Substitutions at an antibody interface with the sulfur carrier protein ThiS

The antibody Fv studied here covers several strands, a helical segment and the C-terminal diglycine tail of the sulfur carrier protein ThiS from Desulfobulbaceae. All structures and outcomes below are predictions from a structural model, plausible but untested by experiment.

Target sequence: MEIRLNGESRFIDKVTKMSVAGLLEMEQVASPEMVAVQLNGEIVDRSTYHNTMIVDRNEVDFLYFMAGG

Starting design: VH: QLQLQESGPGLVKPSETLTLTCTVSGGSVSNTRYSWVWIRQPPGKGLEWIGHILSGTFTNYNPSLKSRVTVSVDTSKNQFSLKLNSVAATDTALYYCARGRHSYDGKVSAIWGQGTLVTVSS VL: QSALTQPASVSGSPGQSITISCTGTSSDVRNLDYVSWYQQHPGKAPELMIYKVKPVRSGVSDRFSGSKSGNTASLTISGLQAEDEADYYCSSLGSDFVAVFGGGTKLTVL

This is the structural model for those sequences.
Amino acid sequence: MEIRLNGESRFIDKVTKMSVAGLLEMEQVASPEMVAVQLNGEIVDRSTYHNTMIVDRNEVDFLYFMAGG
Amino acid sequence: QLQLQESGPGLVKPSETLTLTCTVSGGSVSNTRYSWVWIRQPPGKGLEWIGHILSGTFTNYNPSLKSRVTVSVDTSKNQFSLKLNSVAATDTALYYCARGRHSYDGKVSAIWGQGTLVTVSS
Amino acid sequence: QSALTQPASVSGSPGQSITISCTGTSSDVRNLDYVSWYQQHPGKAPELMIYKVKPVRSGVSDRFSGSKSGNTASLTISGLQAEDEADYYCSSLGSDFVAVFGGGTKLTVL
């Protein structure tokens, strides 16, 4: 499948869907609990990361926040 | 070029509500990849994080202030705002607005306004 | 009282290296994986210098670097110059997306 990840095209071979948790692991996010995940413009509740599915043509952003922006 | 400008009263009486507005130019307050942040600095003291808003609805606040603070967005004016209820002398500070962008791909930026001084005094 | 403790002041001579520490006072040391460092000259807004361990852009001098060991993050400035005289703040973000600044460190260049 192909998604927009952080504003860039990302091709993921041999799958048609992936959980938010699965994408965080595949992208090797070291502290996934410190990241806000936005799926198609909406913030995903962290308690649902394992059950929220990303499909073809979805937009995903990983957002880290800093104190000063 | 993106610019942020704080505006609001320079003097507020104790127990009143402080409202500050940050006007965004050269970009959109509706952009979902940015956090819109308020920070303050009491004279001669350190920085204190107040809170932020993302996508018009996702807010987090400093626990010491959260009972009195609201951050909001006005997309029609391309602004975001800070509302602080029941102010006291300890709320006297230089108030900054800021925009932050983080992504896991290493694209990091922070843009701050110049700050606006708010004095709480009778 | 900040959850991040910094020394109130540090000093050094031109050409020296100095280090500013930022120590977490909570048991949650994961906050130090996302430490940011800000420089503030008098009368100016703070400027983001370091995110995690690296300068945020090519305009930030290679003389500035970040590191982490245990629950302490450090900012190191090598080849100290007069314009480095400023206040320096560390910051981190918790898993509840609440941020905190350290208390700040005044760097004096003698």
């Amino acid at each position: 499948m192909e998604i927009r990840l952080n504003g860039e095209s990302r091709f993921i071979d041999k799958v048609t869907k992936m959980s938010v948790a699965g994408l965080l692991e595949m992208e090797q996010v070291a502290s996934p609990e410190m990241v806000a995940v936005q799926l198609n413009g909406e913030i995903v509740d962290r308690s649902t990361y394992h059950n929220t599915m990303i499909v073809d043509r979805n937009e995903v952003d990983f957002l880290y926040f800093m104190a000063g922006g | 070029q993106l610019q942020l400008q704080e505006s609001g009263p320079g003097l507020v009486k104790p127990s009143e509500t402080l409202t500050l507005t940050c006007t965004v130019s050269g970009g959109s307050v509706s952009n979902t990849r940015y956090s819109w942040v308020w920070i303050r600095q009491p004279p001669g003291k350190g920085l204190e994080w107040i809170g932020h808003i993302l996508s018009g609805t996702f807010t987090n606040y400093n626990p010491s202030l959260k009972s009195r603070v609201t951050v909001s967005v006005d997309t029609s004016k391309n602004q975001f705002s800070l509302k602080l209820n029941s102010v006291a002398a300890t709320d006297t500070a230089l108030y900054y607005c800021a925009r932050g962008r983080h992504s896991y791909d290493g694209k990091v930026s922070a843009i701050w306004g110049q700050g606006t001084l708010v004095t709480v005094s009778s | 009282q900040s959850a991040l403790t910094q020394p109130a002041s540090v000093s050094g001579s031109p050409g020296q290296s100095i280090t500013i520490s930022c120590t977490g006072t909570s048991s949650d040391v994961r906050n130090l994986d996302y430490v940011s460092w800000y420089q503030q000259h008098p009368g100016k807004a703070p400027e983001l210098m370091i995110y995690k361990v690296k300068p945020v852009r090519s305009g930030v001098s290679d003389r500035f670097s970040g590191s982490k060991s245990g629950n302490t993050a450090s900012l190191t400035i090598s080849g100290l110059q007069a314009e480095d005289e400023a206040d320096y703040y560390c910051s981190s973000l918790g898993s509840d997306f609440v941020a905190v600044f350290g208390g700040g460190t005044k760097l004096t260049v003698l």

Numbering is sequential along each chain, and binder residues are marked VH or VL. Each round modifies the template, meaning the best design so far.

1. VH H52M with VL N31L is predicted to be damaging. In the template, VH H52 rests against target F65, while VL N31 only grazes target M34. Methionine may be a poorer partner for the phenyl ring than histidine, but the variant cannot be placed reliably, so the cause remains uncertain.

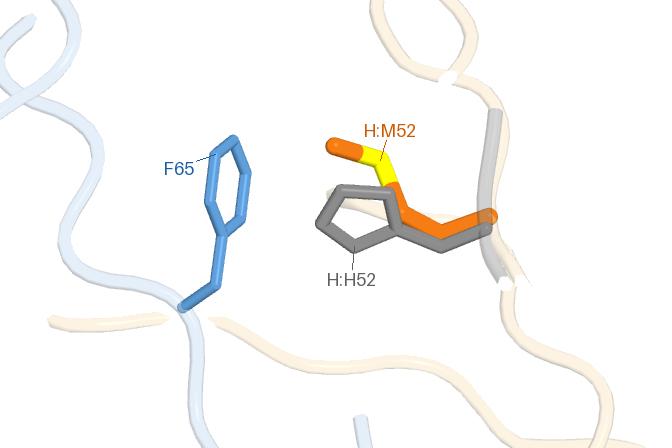
VH H52M beside target F65, with the old side chain in gray, the new in orange and the target in blue. These views use one predicted model apiece and draw its polar contacts as dashes; some don't hold up in repeat predictions, and the text doesn't count them.

2. With VH F58W, the modelled interface improves. Both aromatic residues lie against target I43 and F65, and the larger indole probably covers this hydrophobic patch more fully. VH S55 also gains a hydrogen bond to the target G41 backbone, although VL Y34 loses contact with target M34. This variant becomes the template.

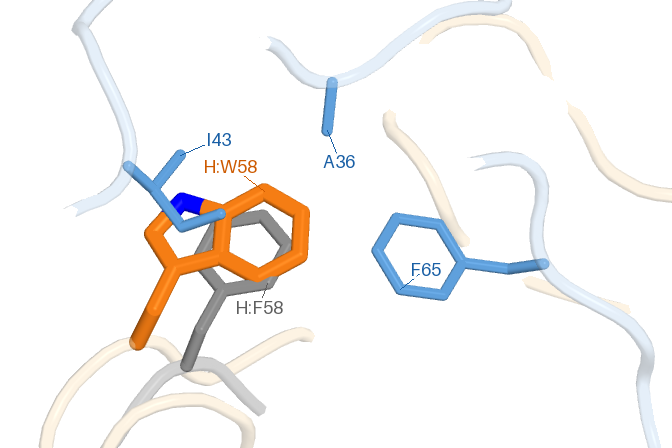
VH F58W with target A36, I43 and F65.

3. Combining VH H102Y and VL F97L reduces predicted binding. VH H102 contacts target Y64 and F65 and hydrogen-bonds to the Y64 backbone, whereas tyrosine meets target L63 and Y64 without that bond. Leucine at VL 97 keeps target R46 and F65 but exchanges V35 and A36 for M34. Either change could be responsible, and neither is kept.

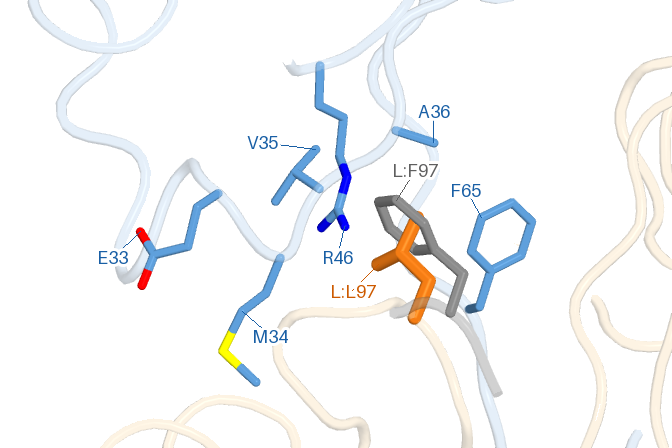
VL F97L with target M34, V35, A36, R46 and F65.

4. VH W58N and VL G94Y together are expected to hurt. Asparagine retains the contact with target I43 but no longer reaches F65, and VL 94 only brushes target M34 before and after. A small polar residue plausibly suits the hydrophobic patch poorly, although the added tyrosine may also contribute.

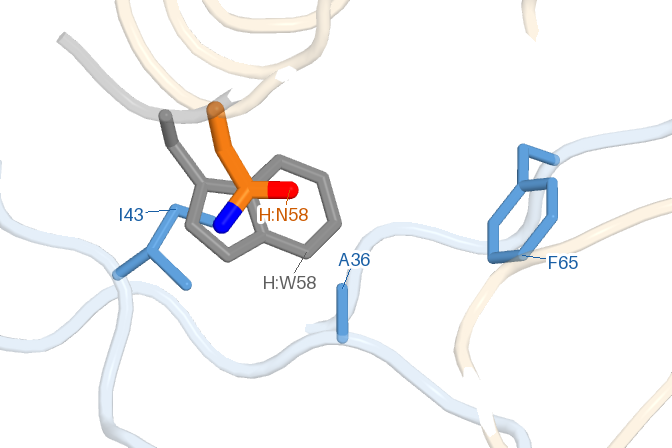
VH W58N with target A36, I43 and F65.

5. VH Y104R is predicted to diminish binding. The tyrosine lies against target F62 and Y64; arginine keeps Y64, gives up F62 and forms a salt bridge with target E27. The bond from VH S55 to target G41 also disappears. In this setting, the new charge pair apparently does not repay those losses.

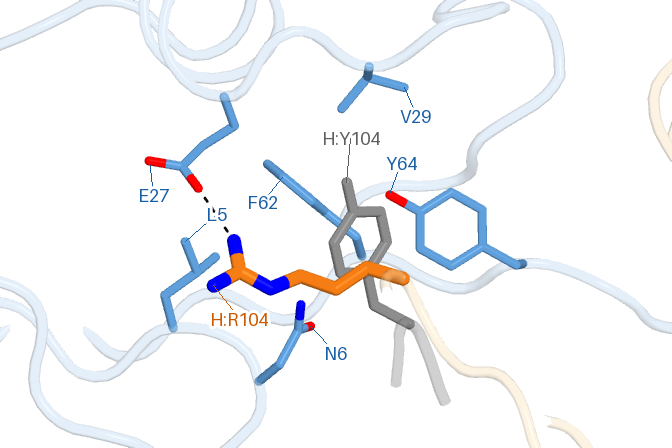
VH Y104R with target E27, F62 and Y64.

6. With VH T32S and VL F97L, the modelled interface deteriorates. VH T32 touches target G41 and bonds through its own backbone to target Q38, whereas serine scarcely reaches Q38. At VL 97, leucine gains target M34 but loses V35 and F65. Both sites change, so their effects cannot be separated.

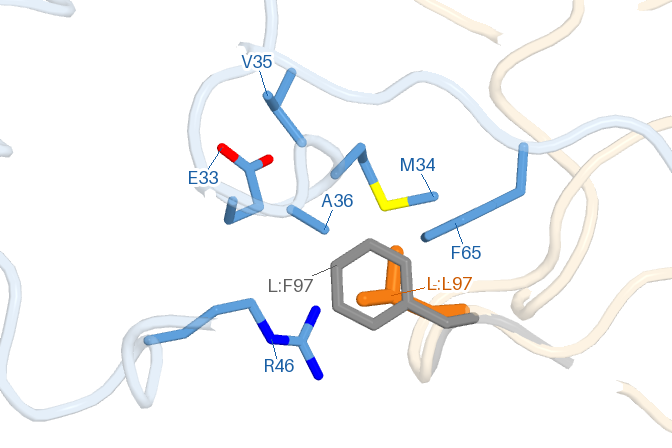
VL F97L beside target M34, V35, A36, R46 and F65.

7. VH S35V with VL F97A is predicted to be severely damaging. Both original residues contact target F65, and VL F97 also spans target V35, A36 and R46. Alanine could leave a cavity and valine could crowd its neighbours, but no dependable pose emerges to test either idea.

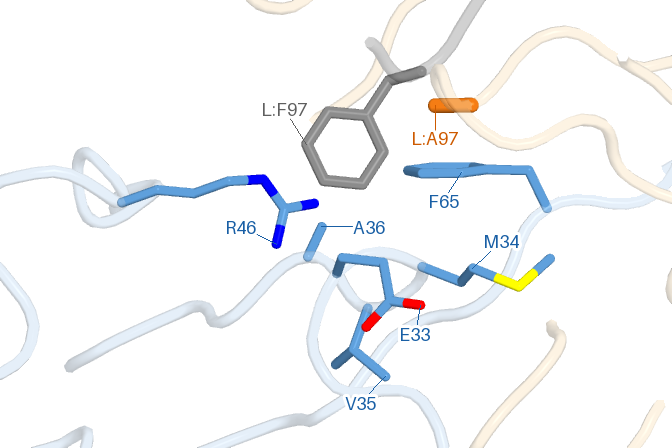
VL F97A with target V35, A36, R46 and F65.

8. VH G100E with VL A99S is predicted to boost binding. Where glycine hardly meets target G69, glutamate lies against both M66 and G69. Serine preserves the contact with target A67 and adds a hydrogen bond to the G68 backbone, while VH W49 moves its bond from target A67 to G68. Polar groups probably suit this tail because its glycines leave the backbone exposed. Both substitutions enter the template, their separate contributions unknown.

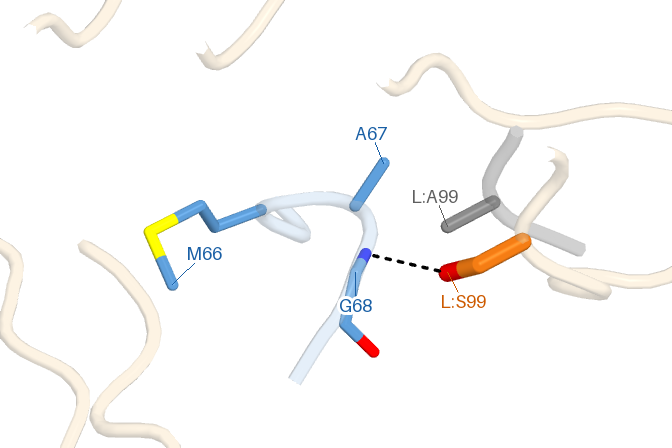
VL A99S with target M66, A67 and G68.

9. Predicted binding is greatly reduced by VL S36W with VL F97L. In the template, VL S36 hydrogen-bonds to the target A67 backbone, and VL F97 covers target V35, A36, R46 and F65. Tryptophan removes the hydroxyl and may obstruct the tail, though the variant's placement is too uncertain to show this.

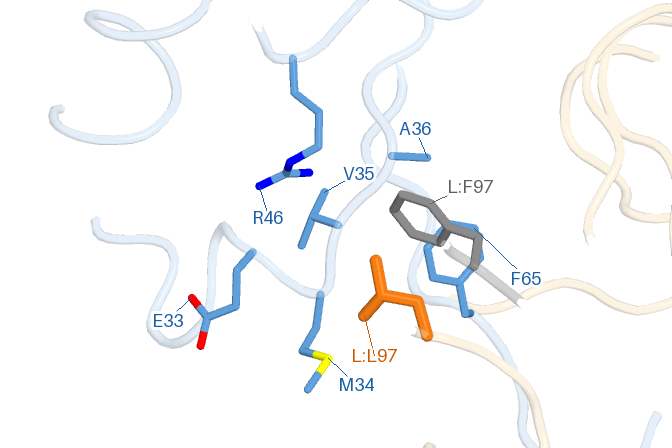
VL F97L near target V35, A36, R46 and F65.

10. VH R33F with VH Y104R is predicted to be advantageous. Phenylalanine gives up the salt bridge from VH 33 to target D61 but stays against that residue. VH Y104, by now beside target N6 and L63, becomes an arginine that touches N6 and takes over the salt bridge. VH E100 also gains a bond to the target G69 backbone. The contrast with round 5 suggests that arginine depends on its surroundings, perhaps needing target D61 free of a competing partner. Both substitutions are carried forward.

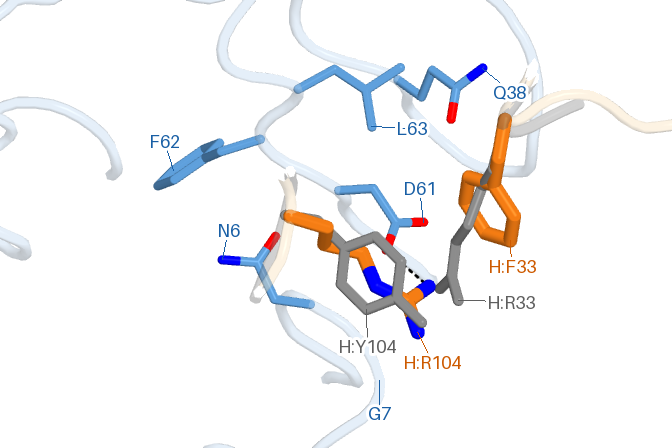
VH Y104R and VH R33F with target N6, Q38, D61 and L63.

11. VL Y34N with VL S91M is expected to hurt considerably. VL Y34 bonds to target S31 and contacts M34 and Y64, while VL S91 touches target A67 and bonds to the G68 backbone. In the variant the pose shifts, so that asparagine binds target G68 and methionine only skims A67. The pair seems to disturb the hold on both helix and tail.

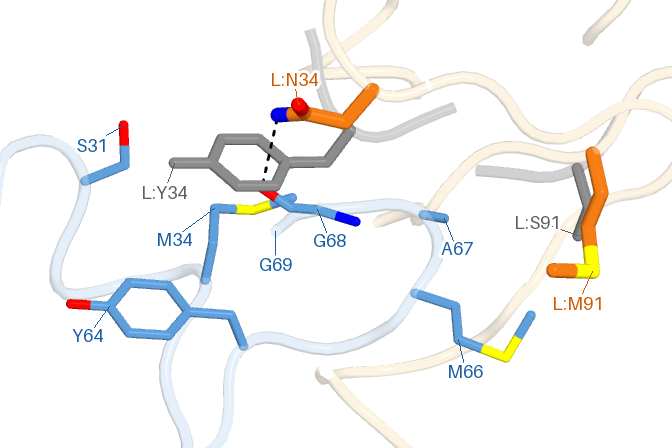
VL Y34N and VL S91M with target S31, M34, Y64, A67 and G68.

12. With VH S103L, the modelled interface deteriorates sharply. Serine shares a backbone-to-backbone hydrogen bond with target Y64, which leucine hardly touches. The bonds from VH T32 to target Q38 and VH S55 to target G41 are also lost. Because the bond to Y64 needs no side-chain atom, leucine's bulk probably acts by displacing the loop.

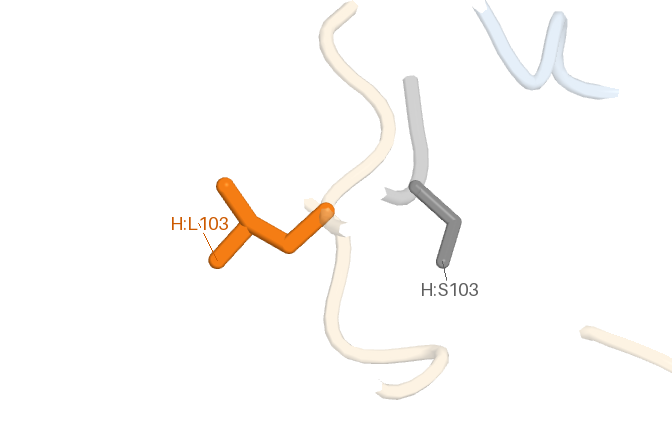
VH S103L, with the old binder laid onto the new pose and no target residue near enough to draw.

13. VH E100N is predicted to diminish binding. Asparagine still contacts target M66 and G69 but lacks glutamate's hydrogen bonds to the G68 and G69 backbone. Target G69 also leaves VH A98 and W112 for VH W49 and H52. This single substitution suggests that glutamate's reach or charge helps to seat the tail.

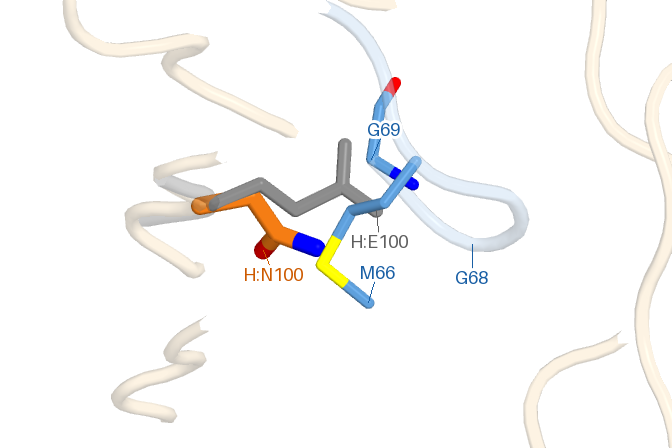
VH E100N with target M66, G68 and G69, the old binder laid onto the new pose.

14. Pairing VH T32H with VH S109Y greatly reduces predicted binding. The VH T32 backbone bonds to target Q38, and VH S109 sits at the edge of target M66. Both replacements introduce rings where space may be limited, but without a reliable pose the contacts offer no explanation.

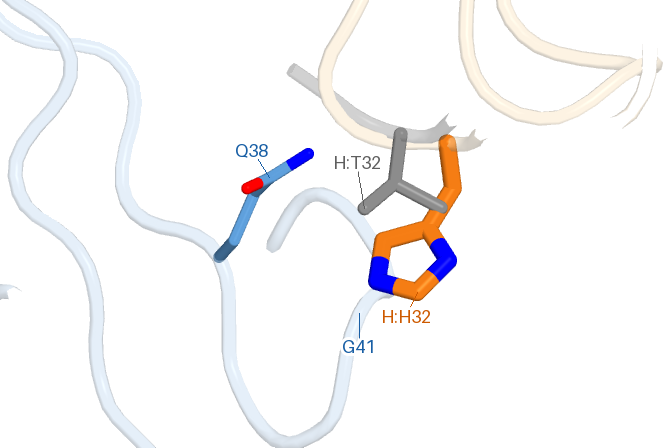
VH T32H with target Q38 and G41, the variant laid onto the template's pose.

15. VH T32S with VL S36V is predicted to be damaging. This time the backbone bond from VH 32 to target Q38 survives. Valine at VL 36 replaces a hydrogen bond to the target A67 backbone with packing against M66 and A67, and VH W112 loses target G69. The tail may prefer a hydroxyl here, although that substitution is not tested alone.

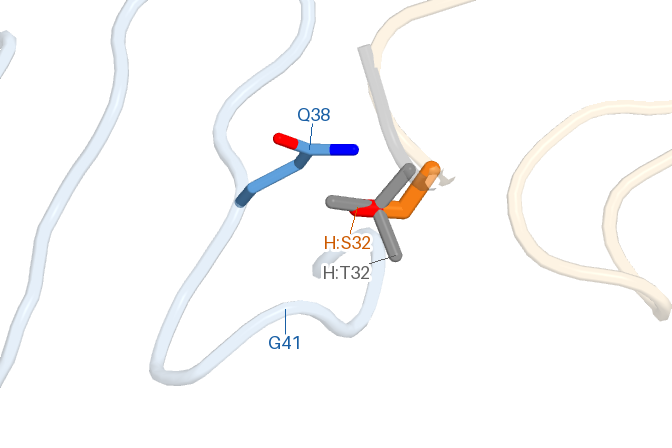
VH T32S with target Q38 and G41.

16. VL S92V with VL F97L is expected to hurt substantially. VL S92 makes only glancing contact with target A67, whereas VL F97 covers target V35, A36, R46 and F65. Changing both may distort their shared loop, but the model gives no trustworthy arrangement of the complex.

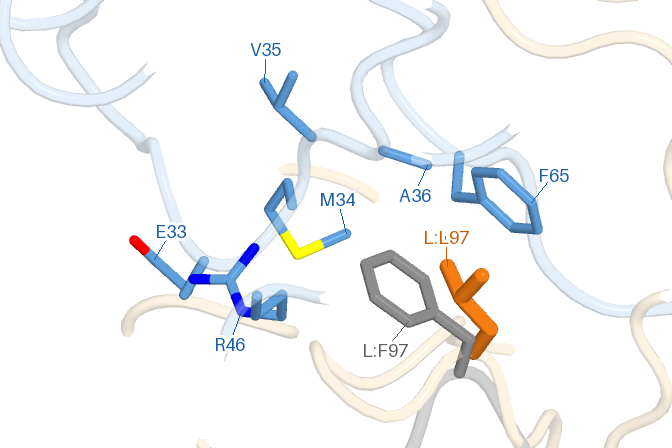
VL F97L with target V35, A36, R46 and F65, the variant laid onto the template's pose.

The best design is the template from round 10, carrying VH R33F, F58W, G100E and Y104R with VL A99S. Its predicted binding is greatly improved over the start, and its interface is modelled with moderate confidence.

Final design: VH: QLQLQESGPGLVKPSETLTLTCTVSGGSVSNTFYSWVWIRQPPGKGLEWIGHILSGTWTNYNPSLKSRVTVSVDTSKNQFSLKLNSVAATDTALYYCARERHSRDGKVSAIWGQGTLVTVSS VL: QSALTQPASVSGSPGQSITISCTGTSSDVRNLDYVSWYQQHPGKAPELMIYKVKPVRSGVSDRFSGSKSGNTASLTISGLQAEDEADYYCSSLGSDFVSVFGGGTKLTVL

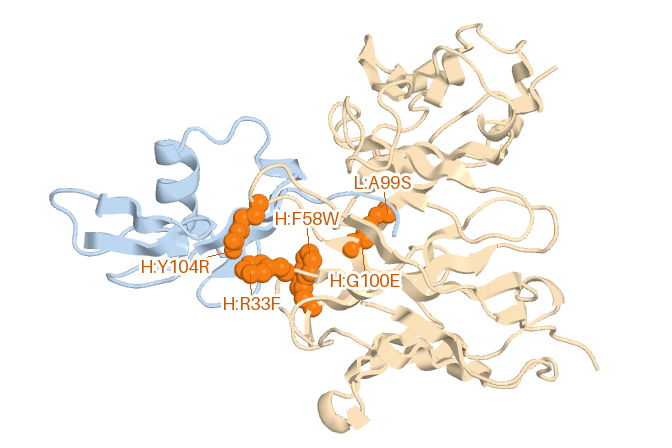
The final complex, with the target in pale blue, the binder in pale orange and the substituted side chains as orange spheres.

On the body of ThiS, the predictions favor broad aromatic side chains around target F65. Tryptophan at VH 58 has the clearest support, alongside the retained VH H52 and L54. Every variant lacking VL F97 fares worse, although each also carries another substitution. Target D61 appears best served by arginine at VH 104 together with phenylalanine at VH 33.

Along the tail, the predictions favor hydrogen-bonding partners for the target backbone: glutamate at VH 100 and small serines at VL 36, 91 and 99, surrounded by VH W49, VH W112 and VL Y38. They argue against shortening VH E100 to asparagine or placing a bulky residue at VH 103, whose backbone pairs with target Y64. More tentatively, the paired substitutions argue against losing VH T32, VH H102 or VL Y34, and against replacing the serines beside the tail with larger hydrophobic residues.